# A nanobody against the ClpS adaptor

The target is the ATP-dependent Clp protease adaptor protein ClpS from Chitinophaga.

Target sequence: MDKMYNVHISGYREGKLPFVSLVKLLLKYKNMSLEDARATVDKVWARKPIAVEFTDLNTATEFSKSADEAGLNCIVNEQP

Starting nanobody, numbered sequentially along the chain: EVQLVESGGGLVQAGGSLRLSCVASGIILELNGMAWYRQPPGNERDWVATIFEEFSYVADSVKGRFTVSRDNAKNTLYLQMNSLEPEDTATYYCWDEDNDIWGQGTLVTVSS

Co-folded model of the target and the binder:
């Protein structure tokens, strides 16, 4: 089994919800349908933490950096 | 150089309707994620609605009453507000998420 990495998104920084930015990132990196990406982002809007899985640390780091630039609070962890 | 200008606010009785407009210059609205936010007096700015491609989303508190749309030929974003309630009283702002640009706001006052 390959190692897995999570990008944990716990919230967003004040005044602006980067809804479209996060939807675009999910479509780009996770090959989600638009409906599924929207549902995922709704959890962040409701201030519910989410985790996005990756099999490659560099990809997880790129995603996390892009999400942080969009205003999301992100942490990358290796799964146990 | 990018500017967003809201209009259409005013005083309206509870149960009434208003249509807000946000005219954009320096960008092509069609290509961007666009949103409406509102700031009630003495409160923080709250998300109201977002439009991106063929999809639109509204906050639960306004679902069924507010509709976001755009006219790409006029480079204009709209917020149709129906069944207005006093708690909808706020300054309404449009936001271009891609450029992180806000309009100046338009005041909506809903009287009981």

All structures and effects described here are computed, and none has been measured by experiment.

## CDR2 and the target's helices

The first design combines F52Y, F55I and Y57F in the nanobody's CDR2, and predicted binding is much stronger. Y52 keeps the target's V20 and K24 and adds V23 and L34. I55 extends from target L34 to V23 and R38, while F57 adds V23 and V41 to its contacts with F19 and R38. All three now converge on target V23, which suggests a better-filled hydrophobic patch, though their contributions cannot be separated. This becomes the running best.

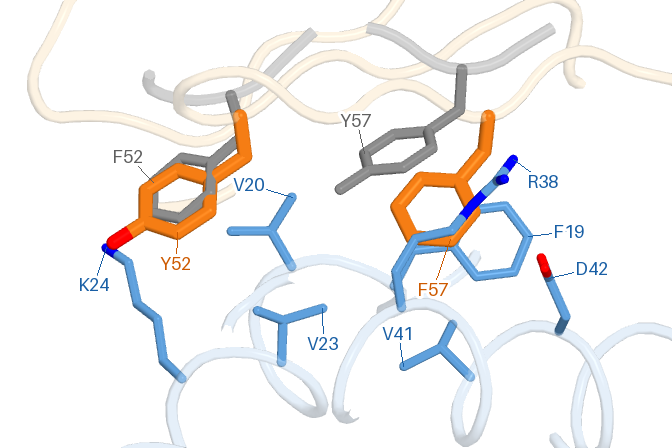
Y57F and F52Y near target F19, V20, V23, K24 and R38, with old side chains gray, new ones orange and target residues blue. Here and below, any dashes link polar atoms that lie close in one sampled model; the text counts only contacts that most of the models share.

Adding I28D, E53L and I55L is predicted to be harmless, leaving the ranking about level. Position 28, in CDR1, has no stable contact either way. L53 lies against target L34 as the glutamate did, and L55 keeps isoleucine's partners, although the binder's Y52 loses L34. The running best is unchanged.

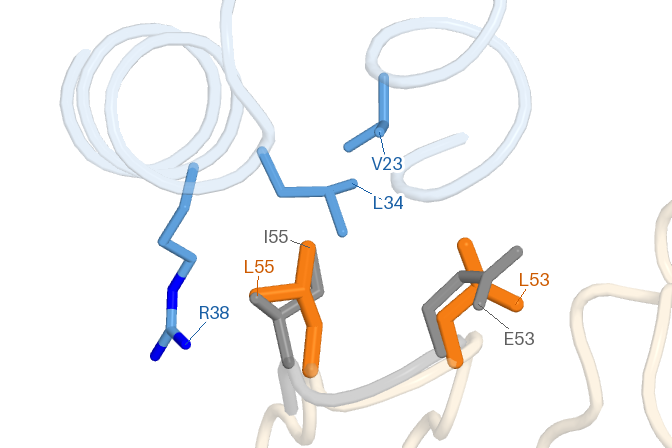
I55L and E53L beside target V23, L34 and R38.

## CDR1 and CDR3 alongside CDR2

With G33Y, I55Q and W95E, predicted binding is much weaker. The complex cannot be modelled reliably, so only the old contacts offer clues. Glutamine puts a polar amide where I55 met target V23 and L34, glutamate removes the CDR3 tryptophan lying against target K16, and tyrosine adds bulk where CDR1's G33 grazed target V20.

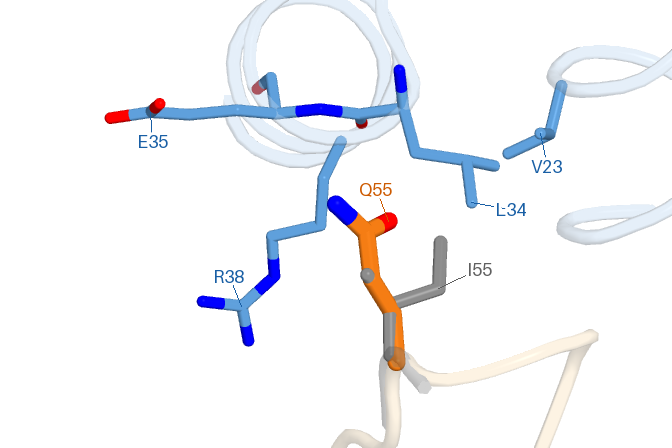
I55Q, overlaid on the earlier pose, near target V23, L34 and R38.

The combination of L31F, E53W and I55L is predicted to be harmful. F31 only brushes target K24, as leucine did, W53 fails to keep the contact with target L34, and Y52 again loses L34. Since I55L was tolerated earlier, suspicion falls on the two new aromatics.

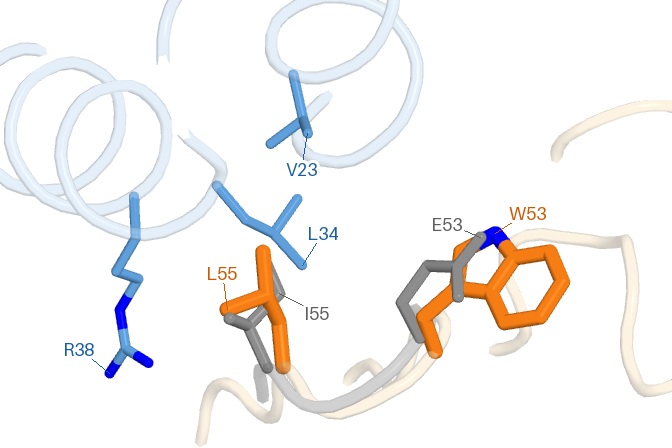
I55L and E53W with target V23, L34 and R38.

Next come L31P, Y52F and I55Q, and predicted binding is far weaker, with no dependable pose. Phenylalanine at 52 already docked in the starting nanobody, so the likelier problems are a proline constraining CDR1 or, again, glutamine facing the target's V23 and L34.

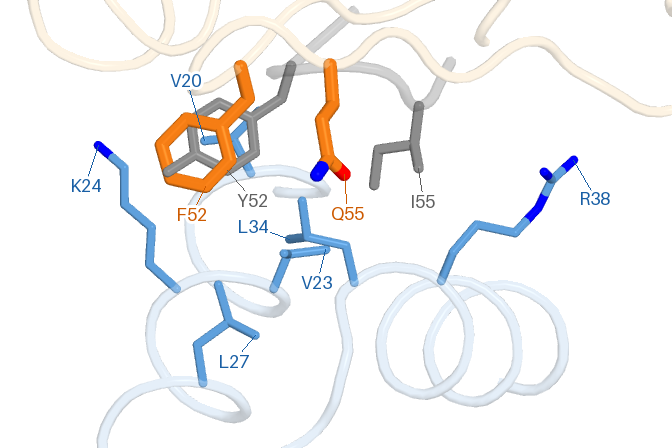
Y52F and I55Q near target V20, V23, K24 and L34.

Y52V, I55W and E97D together are predicted to be very harmful, and no convincing complex emerges. Valine probably cannot span the tyrosine's four target partners, while tryptophan may crowd position 55. In CDR3, E97 hydrogen-bonded to the backbone of target V20 and S21 and to the S21 side chain, which a shorter aspartate may not reach.

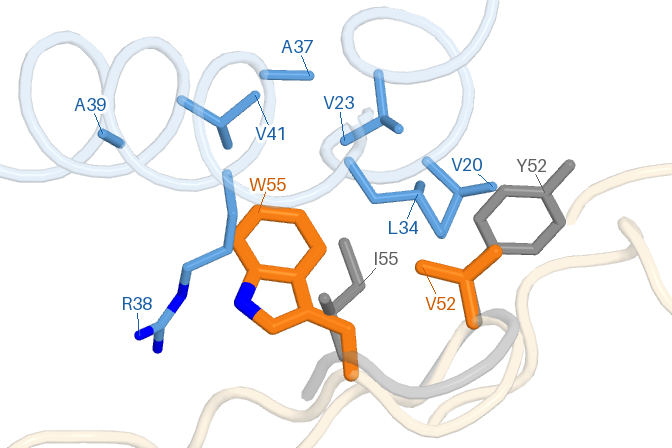
I55W and Y52V, placed on the earlier pose, among target V20, V23, L34 and R38.

For L31V, Y52D and D100A, predicted binding is much weaker and the binder's placement is uncertain. L31 had little contact to lose. However, D52 brings a charge to the target's V20 and V23, a cost that nearby K24 may not repay, and A100 cannot form the aspartate's salt bridge with target K16.

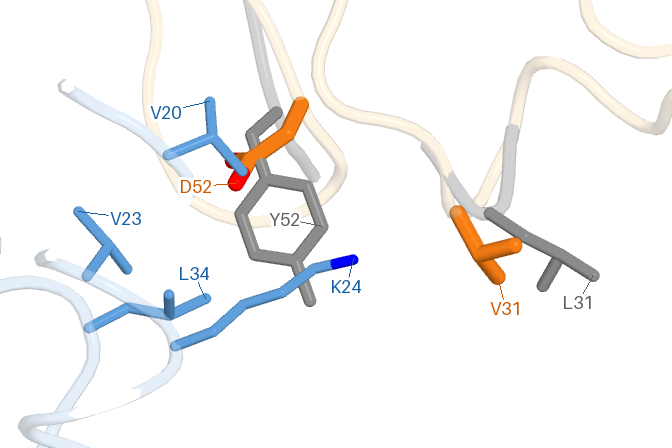
Y52D and L31V on the earlier pose, with target V20, V23, K24 and L34.

A design carrying G33S, F57M and W95R is predicted to be strongly harmful, and it yields no trustworthy pose. Serine is a modest addition near target V20, but methionine trades the flat ring against target F19 and V41 for a flexible chain. Arginine at 95 could also repel target K16.

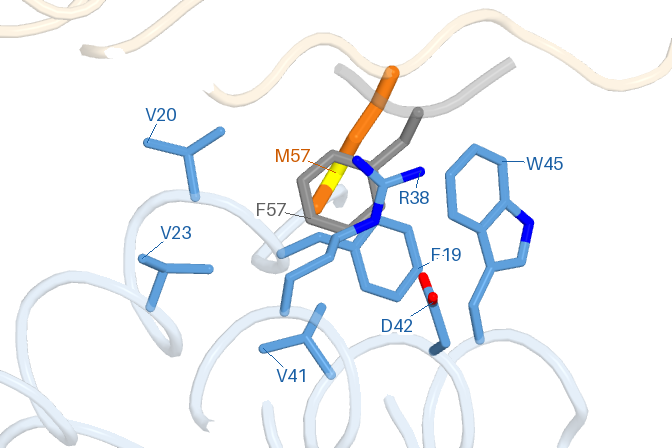
F57M amid target F19, V23, R38 and V41.

When G33R, T50V and I51F are combined, predicted binding is far weaker, again without a settled complex. The binder's G33 and I51 only skimmed target V20, and T50 lay against target F19. Valine is close to threonine in size, so crowding by the arginine or phenylalanine seems more plausible.

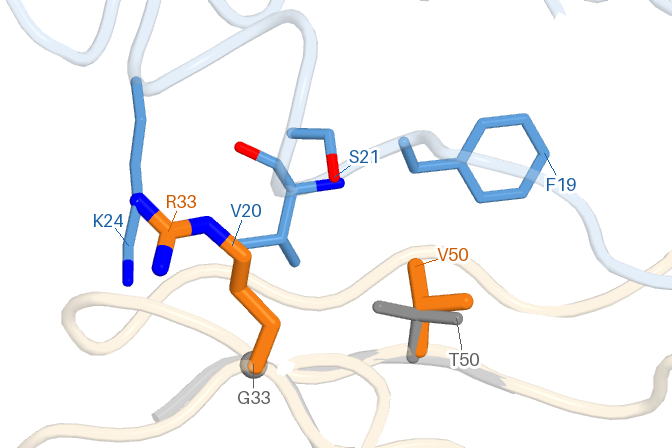
G33R and T50V, superposed on the earlier pose, near target F19, V20, S21 and K24.

G33A with E53L and I55L is predicted to be helpful. A33 lightly touches target K24 as well as V20, and both leucines keep their predecessors' partners. The binder's F57 gains target V20 and W45, while Y52 loses L34, framework W47 loses F19, and framework Y37 loses its hydrogen bond to the L17 backbone.

The same leucines made no difference alongside I28D, which points toward A33, perhaps because its methyl steadies the loop without crowding it. Alanine is never tried alone, so this remains an inference. All three substitutions enter the running best.

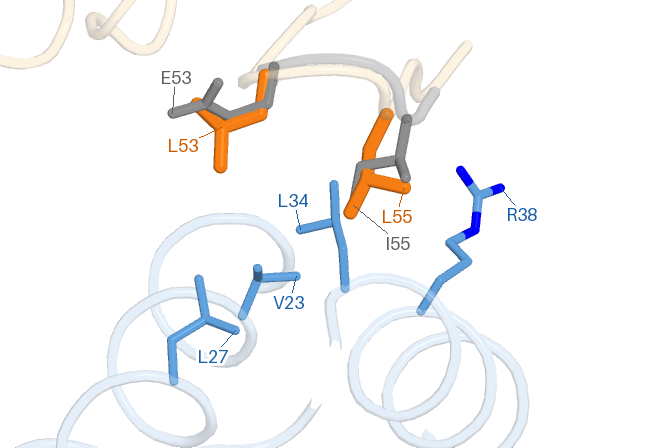
I55L and E53L facing target V23, L27, L34 and R38.

## The CDR2 segment facing target L34 and R38

With Y52F, L53V and L55F, predicted binding is much weaker. All three keep their target partners, and F55 even adds A37. Yet the binder's S56 loses its backbone hydrogen bond to target R38, and F57 loses R38 too. The larger ring at 55 may displace this stretch, so an extra contact need not mean a better fit.

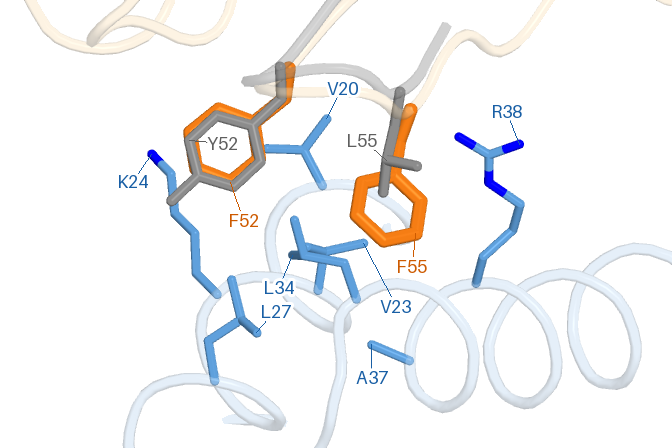
L55F and Y52F near target V23, K24, L34, A37 and R38.

The substitutions Y52I, S56W and F57S are predicted to be severely harmful, leaving no reliable docking. Both rings covering target V20 disappear, and serine can hardly replace F57 against target F19, V41 and W45. Tryptophan might also disturb the backbone bond from position 56 to target R38.

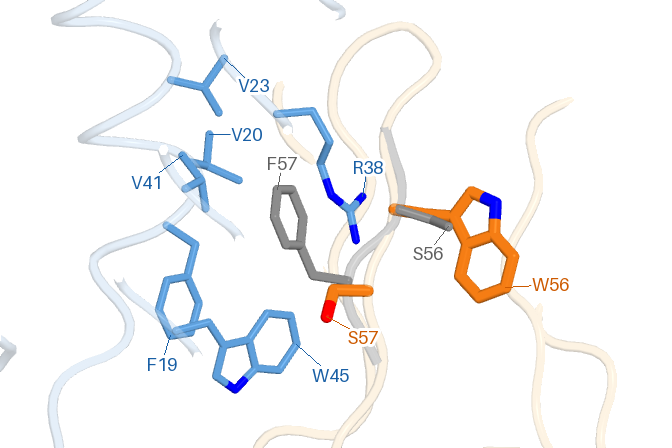
F57S and S56W, laid over the earlier pose, by target F19, R38, V41 and W45.

Predicted binding with L55Y, S56R and F57V is far weaker, and the pose is unresolved. Tyrosine brings a ring back to 55, arginine adds positive charge near target R38, and valine is probably too short for the surface that F57 covered.

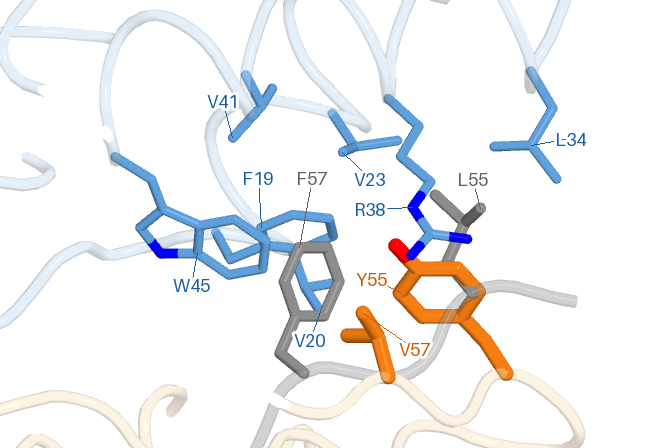
F57V and L55Y with target F19, V23, L34, R38 and V41.

## Position 57 and the surrounding loops

L53W, F57L and D98G give much weaker predicted binding and no credible complex. Leucine preserves the hydrophobic character of 57 but not its breadth. Tryptophan at 53 failed to hold target L34 before, and glycine removes CDR3's salt bridge to target K24.

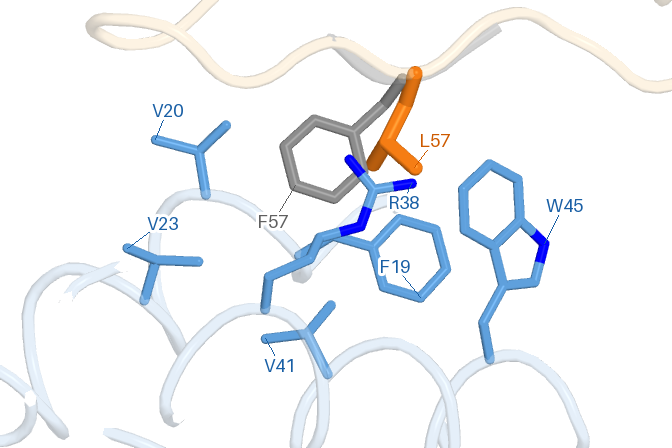
F57L, set on the earlier pose, among target F19, V20, R38, V41 and W45.

A design with L55E, F57M and E97Y is predicted to be very harmful, and its placement is unreliable. In the running best, E97 now only grazes target V20 and S21, so the CDR2 changes look more suspect. Glutamate could pair with target R38 but would also face V23 and L34, and position 57 again loses its ring.

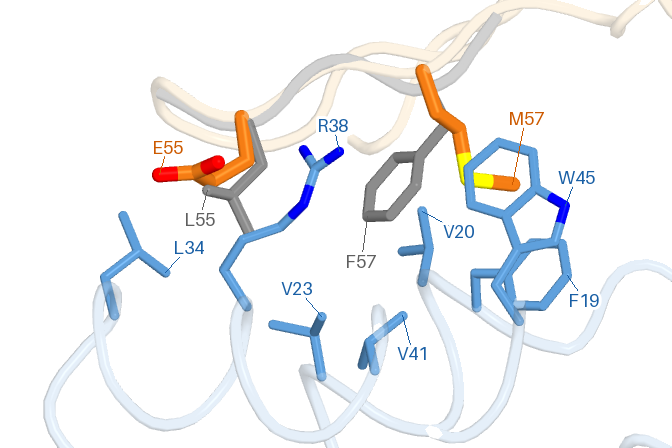
F57M and L55E on the earlier pose, near target F19, V23, L34 and R38.

For T50V, F57W and D98E, predicted binding is much weaker. V50 just brushes target L17 and V20, and E98 keeps the salt bridge to target K24. W57 exchanges target V20 for V23 and hydrogen-bonds to D42, while the binder's E54 loses target L34. The larger ring may shift CDR2, but these contacts do not explain so large a drop.

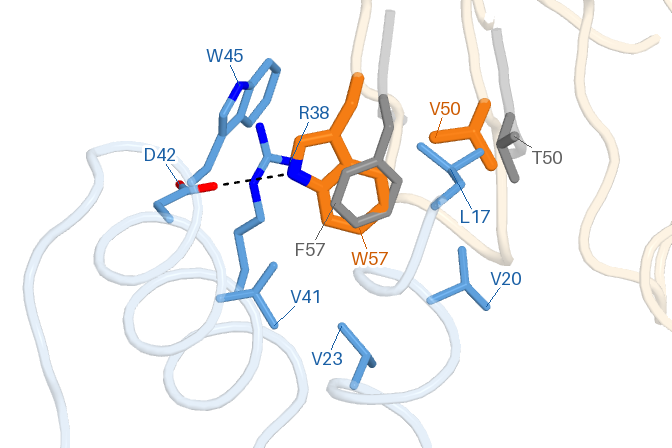
F57W and T50V near target L17, V20, V23, D42 and W45.

I28D, L29I and S56A together are predicted to be helpful. Neither CDR1 position makes a lasting target contact before or after, and A56 keeps the hydrogen bond to target R38, which uses the binder's backbone and needs no serine hydroxyl. The contacts leave the gain unexplained, though loop shape may contribute. All three are carried forward.

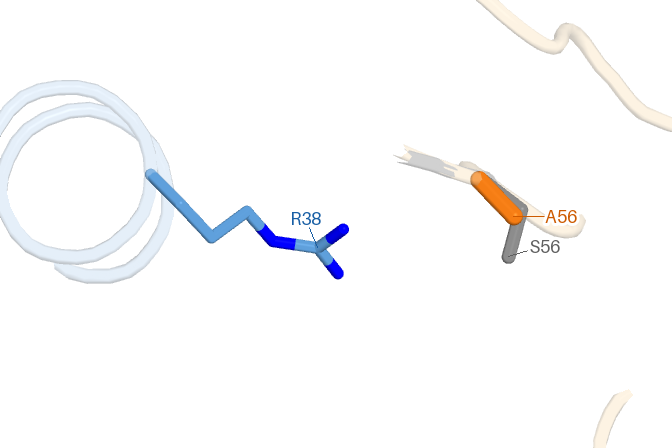
S56A beside target R38.

## The interface as a whole

That last design is the overall best, carrying I28D, L29I, G33A, F52Y, E53L, F55L, S56A and Y57F. Its predicted binding is much stronger than the starting nanobody's, and its modelled interface is moderately confident.

Final sequence: EVQLVESGGGLVQAGGSLRLSCVASGIDIELNAMAWYRQPPGNERDWVATIYLELAFVADSVKGRFTVSRDNAKNTLYLQMNSLEPEDTATYYCWDEDNDIWGQGTLVTVSS

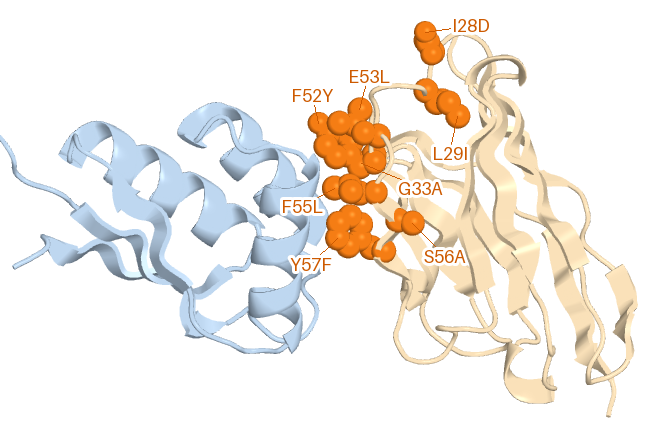
The whole final complex, with the target pale blue, the binder pale orange and side chains that differ from the start as orange spheres.

The predictions favor a binder whose CDR2 covers the target's hydrophobic helical face. They favor tyrosine at 52 over target V20, V23 and K24, leucine or isoleucine at 55 against V23, L34 and R38, and phenylalanine at 57 across F19, V20, R38, V41 and W45. The binder's L53 and E54 border target L34, and a small residue at 56 accompanies the backbone bond to R38. At the margins, framework W47 meets target L17 and W45, D98 pairs with target K24, and alanine appears to suit position 33.

The predictions disfavor designs with polar or aromatic residues at 55, nonaromatic residues at 52 or 57, tryptophan at 53 or 57, or bulk at 33 or 56. Because every substitution came with others, these are patterns across designs, and none is a verdict on a single residue.